Edits to a nanobody against a GNAT family acetyltransferase from Armatimonadota

Target: MEGMKCARLLIRRWSDSDDVGALTELLHRAYRKHLEANLNFVAATQPPEHTSRRIARGACWIAEREQGIVGTAMLEGPGDDDPNDPPLYRDPSVCVLSQFAVEPRMQGTGIGKALLAKVESEAIRLGAATLALDTSEKATDLIRMYERWGFRFVAFHQWGGNVNYRSVVMSKSLVPPLQE

Starting nanobody, numbered sequentially along the chain: QVQLVESGGGLVQAGGSLRLSCAVSGRTLPGSALGWFRQAPGKEREFVATIIWGDGSTLYADSVKGRFTISRDTAKNMVFLQMNSLKIEDTALYYCAVDRFPREGTYSLPSAYNYWGQGTQVTVSS

Here is the predicted structure of the unmutated complex.
Amino acid sequence: MEGMKCARLLIRRWSDSDDVGALTELLHRAYRKHLEANLNFVAATQPPEHTSRRIARGACWIAEREQGIVGTAMLEGPGDDDPNDPPLYRDPSVCVLSQFAVEPRMQGTGIGKALLAKVESEAIRLGAATLALDTSEKATDLIRMYERWGFRFVAFHQWGGNVNYRSVVMSKSLVPPLQE
Amino acid sequence: QVQLVESGGGLVQAGGSLRLSCAVSGRTLPGSALGWFRQAPGKEREFVATIIWGDGSTLYADSVKGRFTISRDTAKNMVFLQMNSLKIEDTALYYCAVDRFPREGTYSLPSAYNYWGQGTQVTVSS
Repeated sequence: MEGMKCARLLIRRWSDSDDVGALTELLHRAYRKHLEANLNFVAATQPPEHTSRRIARGACWIAEREQGIVGTAMLEGPGDDDPNDPPLYRDPSVCVLSQFAVEPRMQGTGIGKALLAKVESEAIRLGAATLALDTSEKATDLIRMYERWGFRFVAFHQWGGNVNYRSVVMSKSLVPPLQE
Repeated sequence: QVQLVESGGGLVQAGGSLRLSCAVSGRTLPGSALGWFRQAPGKEREFVATIIWGDGSTLYADSVKGRFTISRDTAKNMVFLQMNSLKIEDTALYYCAVDRFPREGTYSLPSAYNYWGQGTQVTVSS
């Protein structure tokens, strides 16, 4: 889990002056391999307007280098009792990590770990008890990565619409374990 | 999606009292900020009061301290503004707003709030 030290890296909250087109292209590049594996993650093809709507609903963090945005992670709050959401997402103490991406050529350099640490810290500050996420059951490298970060399997979930994969829902407790 | 519906506005004489209510649809985090803002004709929207959903801590504009009280009922998913000792200059359209993911230090800034109600009119007469 110890990553190499990153070159000068800034992790900050998204602002309205940031380039949503650039962020959307980063998402497309980071998710292209899943599209090539016939997994239709929204992040692989979403238009910039979709990216803007996601940012507006939650909190978006970016990782930035001199050349621009090299990573992102979004923190979203509990759903509105939508029956299509996983039951876990309807719990008011749960925040959801979404649209996590790192520039492909810069993966494995500690950017992802830094983004996840920032998102976890922010969820704790906002009073969440649980950080959750979902991903494709077929994205086994992602699932193993999240397990190393301390997430555990909760349930399978099938999103509606045209999603062509079954998802796994995973979560991590943000509350210190009880001592016995 | 968060939706907000204000109620309780109306006409009231100076020195009187009025209680505004805001029904919040959707879920809020303990750290979320819920606020009241107001806008008089020809003026910018201004901060009135904010409450942090979970711990109930509050912040008030100087012009309303001691006269207005913000509160919330987490079981009913509601926010309230009790307005006492009303003055003519309190006349405005009052908005309820939510910032689900507040940045520290931004609680009084209208631009930090992403969800807004339609507003309820308060008119204070002499």

All structures and outcomes here are computational predictions, and real binding may differ.

The first candidate makes the CDR1 edits L29W and P30I. L29 rests against target P78, C95 and L126, and P30 against G127. Predicted affinity increases, and both edits are carried forward. W29 additionally reaches target V94 and A128, while I30 lies against P92 and S93, forming a backbone hydrogen bond with P92. The broad indole plausibly covers this largely nonpolar patch better, though the two edits are not separated.

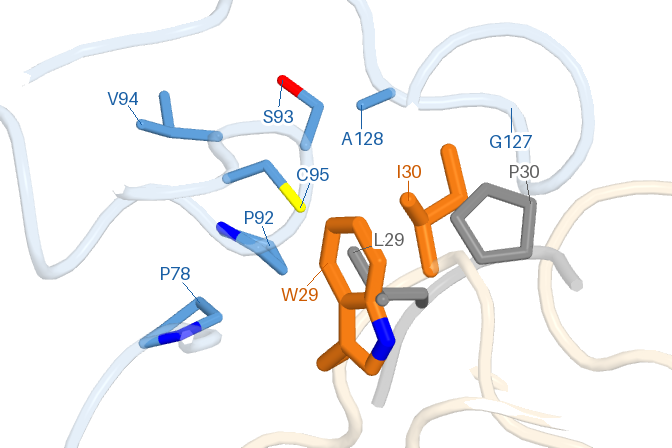
L29W and P30I near target P78, P92, V94 and C95, with old side chains gray, new ones orange and target residues blue. Each close-up shows one of several predicted models, with close polar atoms joined by dashes; the text follows the consensus of the predictions, so the two can differ.

Next come I30P, R100N and Y107L. I30 contacts target P92 and S93; in CDR3, R100 hydrogen-bonds to the target's P78 backbone and Y107 grazes R125. Computed binding goes down. P30 returns to target G127, and neither N100 nor L107 keeps a steady contact. Asparagine may be too short to replace the arginine, but any of the edits could contribute.

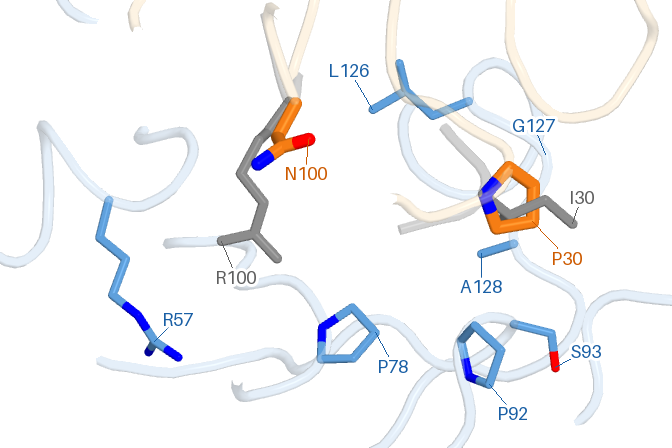
I30P and R100N with target P78, P92, S93 and G127.

F101Y adds a hydroxyl to a CDR3 ring that sits among target G58, A59, L75, E76, C95 and L126. Predicted affinity falls sharply. Y101 hydrogen-bonds to the backbone of target R57 and G77 but loses L75, C95 and L126. Satisfying the hydroxyl appears to draw the ring away from more valuable hydrophobic contacts.

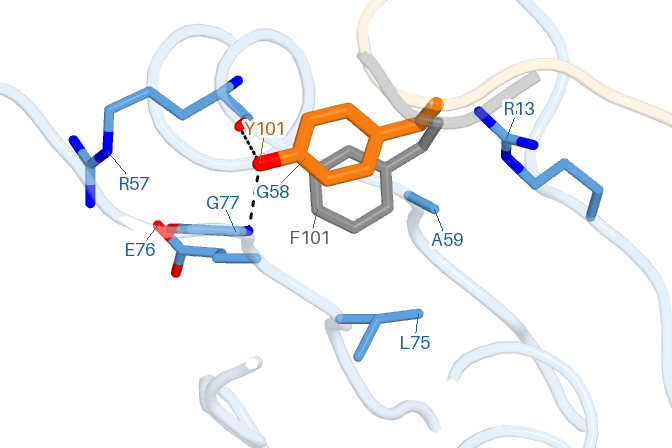
F101Y among target R57, A59, L75 and G77.

R103E reverses the charge of a CDR3 residue that lies against target R13 and hydrogen-bonds to the W14 backbone. Predicted affinity is essentially unchanged, and the edit is not kept. E103 touches R13 without a salt bridge and loses the W14 bond, which may offset the relief of charge repulsion.

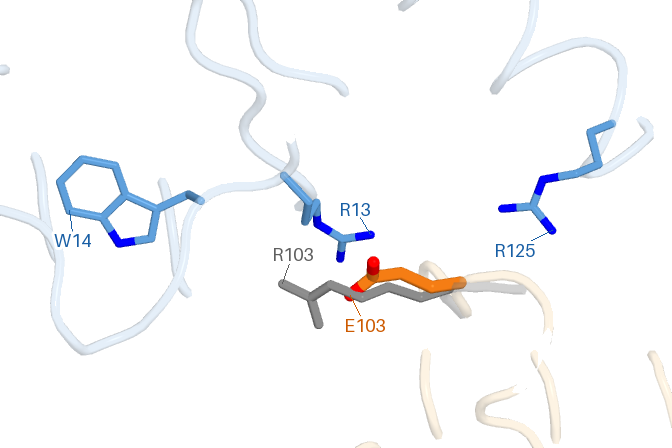
R103E beside target R13 and W14.

R27Y and G31A alter two CDR1 residues: R27 has no steady contact at this stage, and G31 only brushes target L126. The candidate scores far below the best design so far, and no reliable pose emerges. The sparse original contacts do not explain this, although the loop may need glycine's backbone freedom.

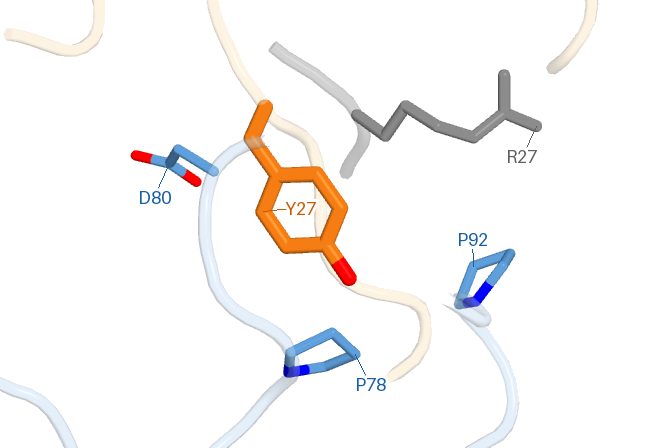
R27Y near target P78, D80 and P92.

I30P is now paired with P102A. I30 touches target P92 and S93, while P102 in CDR3 rests on L126 and hydrogen-bonds through its backbone to R125. Computed binding drops steeply, and the nanobody cannot be placed with confidence. Proline 102 may hold the loop in shape around F101, but its effect is not isolated.

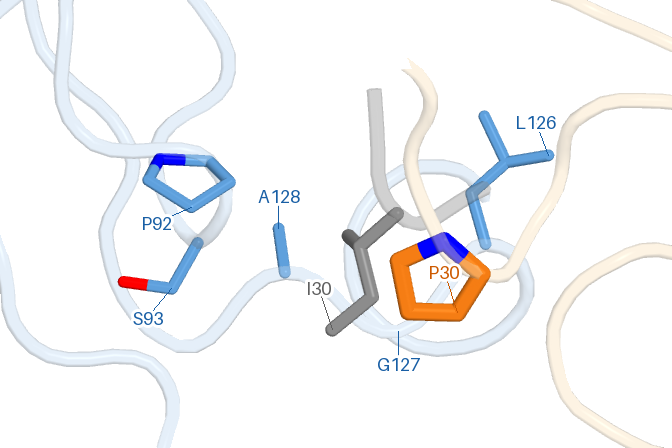
I30P near target P92, S93 and G127.

Another candidate combines R27T, at a residue lacking steady contacts, with R103K, beside target R13 and W14. It scores about level with the best design so far and is not adopted. T27 meets target P78 and P92 and hydrogen-bonds to D81, while K103 keeps R13 but loses W14. Gain and loss may cancel.

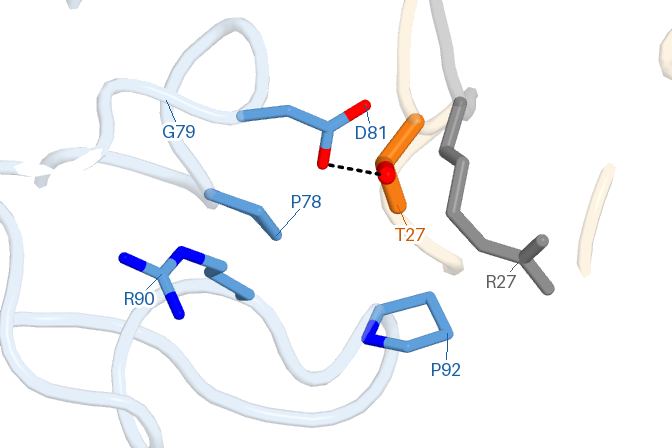
R27T with target P78, D81 and P92.

W29K, R100S and E104W replace the tryptophan on the patch around target C95, the arginine bonded to P78 and a CDR3 glutamate against R125. Together they are predicted to diminish binding greatly, leaving no dependable pose. A charged lysine probably suits the nonpolar patch poorly, though the other edits may share the blame.

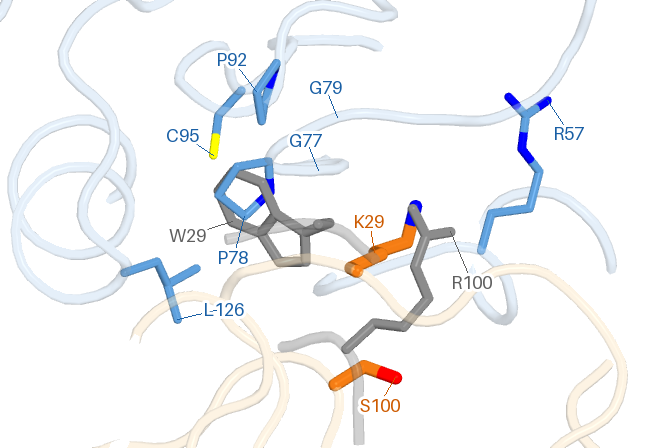
W29K and R100S near target P78, C95 and L126.

I30M, R103K and E104Q change residues touching target P92 and S93, R13 and W14, and R125, respectively. Predicted affinity decreases. M30 preserves the isoleucine's contacts, but K103 lacks the W14 bond and Q104 scarcely reaches R125. Removing a negative charge beside that target arginine is one possible cause.

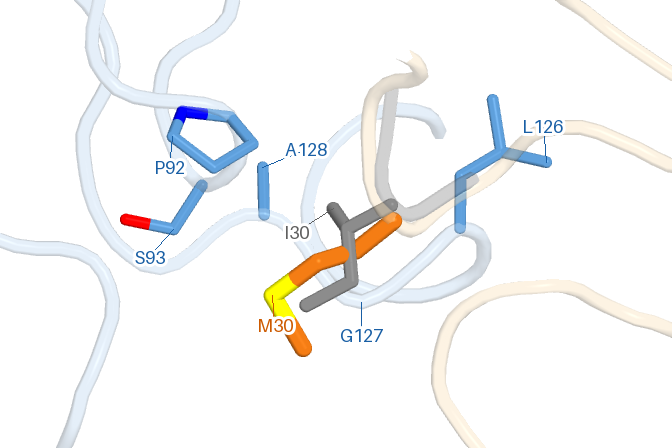
I30M beside target P92 and S93.

The next edits are T28V, I30P and N114Q. In CDR1, T28 grazes target P92 and I30 contacts P92 and S93; N114 in CDR3 has no steady partner. Computed binding goes up, making this the best design so far. V28 lightly touches target P78, Q114 brushes A56, and P30 again meets G127. Binder R27 now lies against P78 and P92 and hydrogen-bonds to the G79 backbone, while binder P102 and E104 lose their packing on L126 and R125. A better-seated CDR1 may be responsible, but no single edit can be credited.

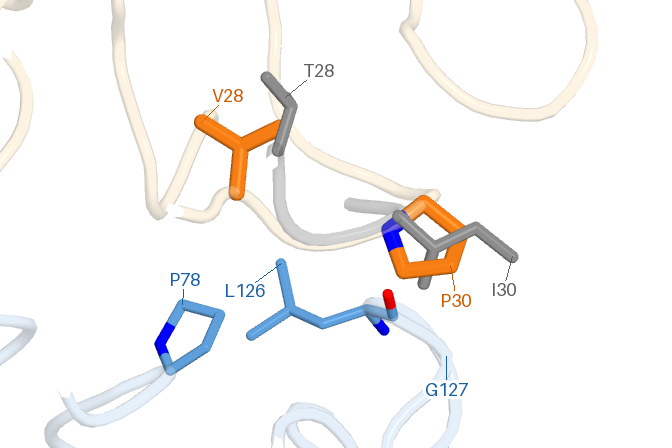
I30P and T28V near target P78, L126 and G127, with the old binder laid onto the new pose.

P30G and F101Q remove the proline against target G127 and the ring among A59, L75 and L126. Predicted affinity falls a long way, with no trustworthy pose. Glycine could loosen CDR1, and polar glutamine is probably a poor substitute for a hydrophobic ring.

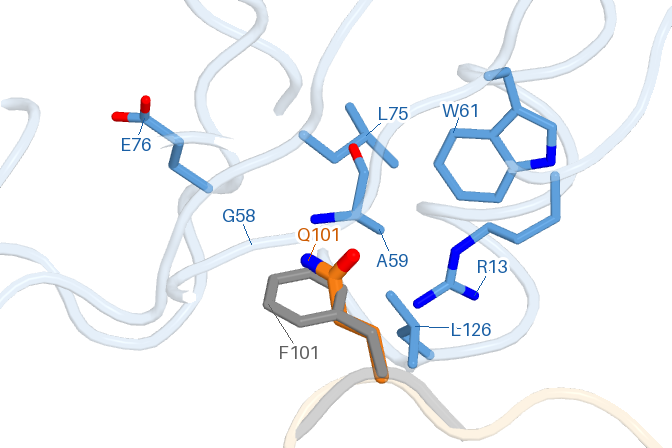
F101Q near target A59, L75 and L126, with the variant laid onto the earlier design's pose.

W29F shrinks a residue that now hydrogen-bonds to the target's G77 backbone and touches G77, P78, S93, V94, C95, L126 and A128. This edit alone is predicted to diminish binding markedly. F29 retains only G77, P78 and C95, and binder R27 loses its bond to G79. Aromaticity seems insufficient: phenylalanine lacks both the reach of the indole and its hydrogen-bonding NH.

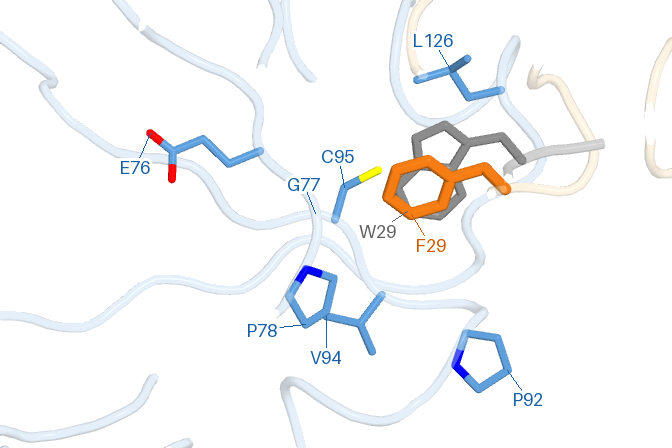
W29F with target G77, P78, V94, C95 and L126.

P30L, G31R and F101Y are tried together. P30 touches target G127, G31 shares a backbone hydrogen bond with L126, and F101 sits by A59 and L75. The result scores far below the best design so far and has no well-defined pose. F101Y was already costly alone, and a long arginine may not fit where the backbones meet.

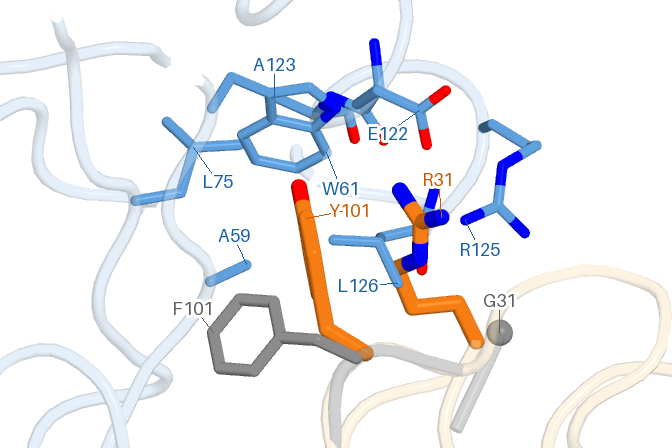
F101Y and G31R near target A59, L75, R125 and L126, with the variant laid onto the earlier design's pose.

R103K is tested alone, where the arginine now contacts only target R13. Computed binding goes down sharply, and the pose becomes uncertain. The contacts do not explain so large an effect from a conservative edit, which was tolerated earlier alongside R27T.

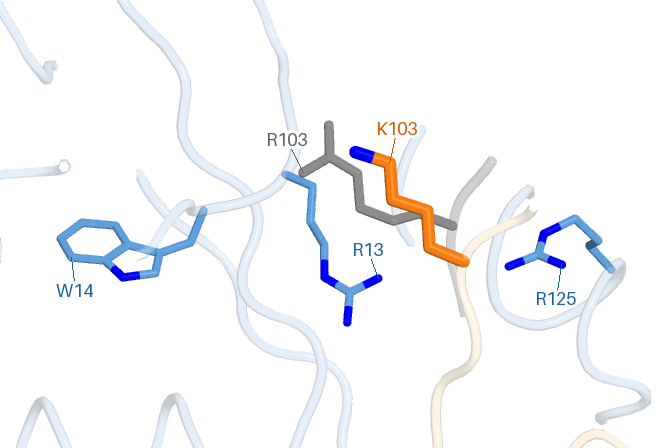
R103K beside target R13 and W14.

R27L and R103S replace two arginines. R27 lies on target P78 and P92 and hydrogen-bonds to the G79 and R90 backbones; R103 touches R13. Predicted affinity decreases substantially. S103 hydrogen-bonds to R13, but L27 keeps only the proline contacts, and binder Q1 and W29 lose their bonds to target D80 and G77. Leucine's side chain cannot donate hydrogen bonds, which may unsettle this side of the interface.

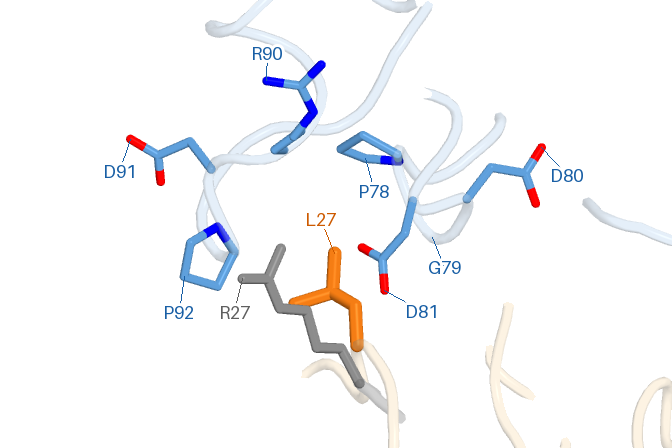
R27L near target P78, G79, R90 and P92.

R103E is revisited on the current design, again replacing the arginine against target R13. Predicted affinity rises, and the edit is kept. E103 now forms a salt bridge with R13. Unlike before, there is no W14 bond to give up, which may explain why the opposite charge helps here.

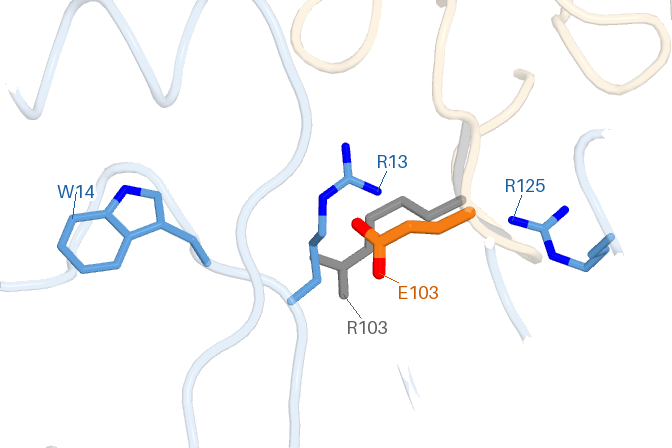
R103E with target R13, W14 and R125.

The best design overall carries T28V, L29W, R103E and N114Q, with proline restored at 30. It has a confidently modelled interface and scores far above the starting nanobody.

Final nanobody: QVQLVESGGGLVQAGGSLRLSCAVSGRVWPGSALGWFRQAPGKEREFVATIIWGDGSTLYADSVKGRFTISRDTAKNMVFLQMNSLKIEDTALYYCAVDRFPEEGTYSLPSAYQYWGQGTQVTVSS

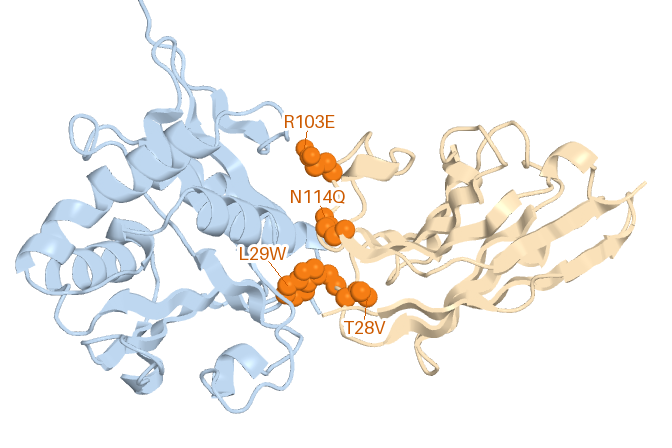
The final complex, with the target pale blue, the binder pale orange and side chains that differ from the start as orange spheres.

For this target, the predictions favor two aromatic anchors on the binder: tryptophan at 29, spanning target P78, V94, C95 and L126 while bonding to G77, and phenylalanine at 101, against A59, L75 and L126. Around them they favor arginines at 27 and 100 that reach the target backbone near P78, and glutamate at 103 opposite R13, although that gain depends on the surrounding design. Binder G31 and P102, which make backbone bonds to target L126 and R125, seem worth keeping along with P30, but were changed only in combination. The predictions disfavor a smaller or charged residue at 29, a polar group at 101 and, once CDR1 has settled, lysine at 103. New hydrogen bonds appear to be a poor trade when they cost the anchors their hydrophobic contacts.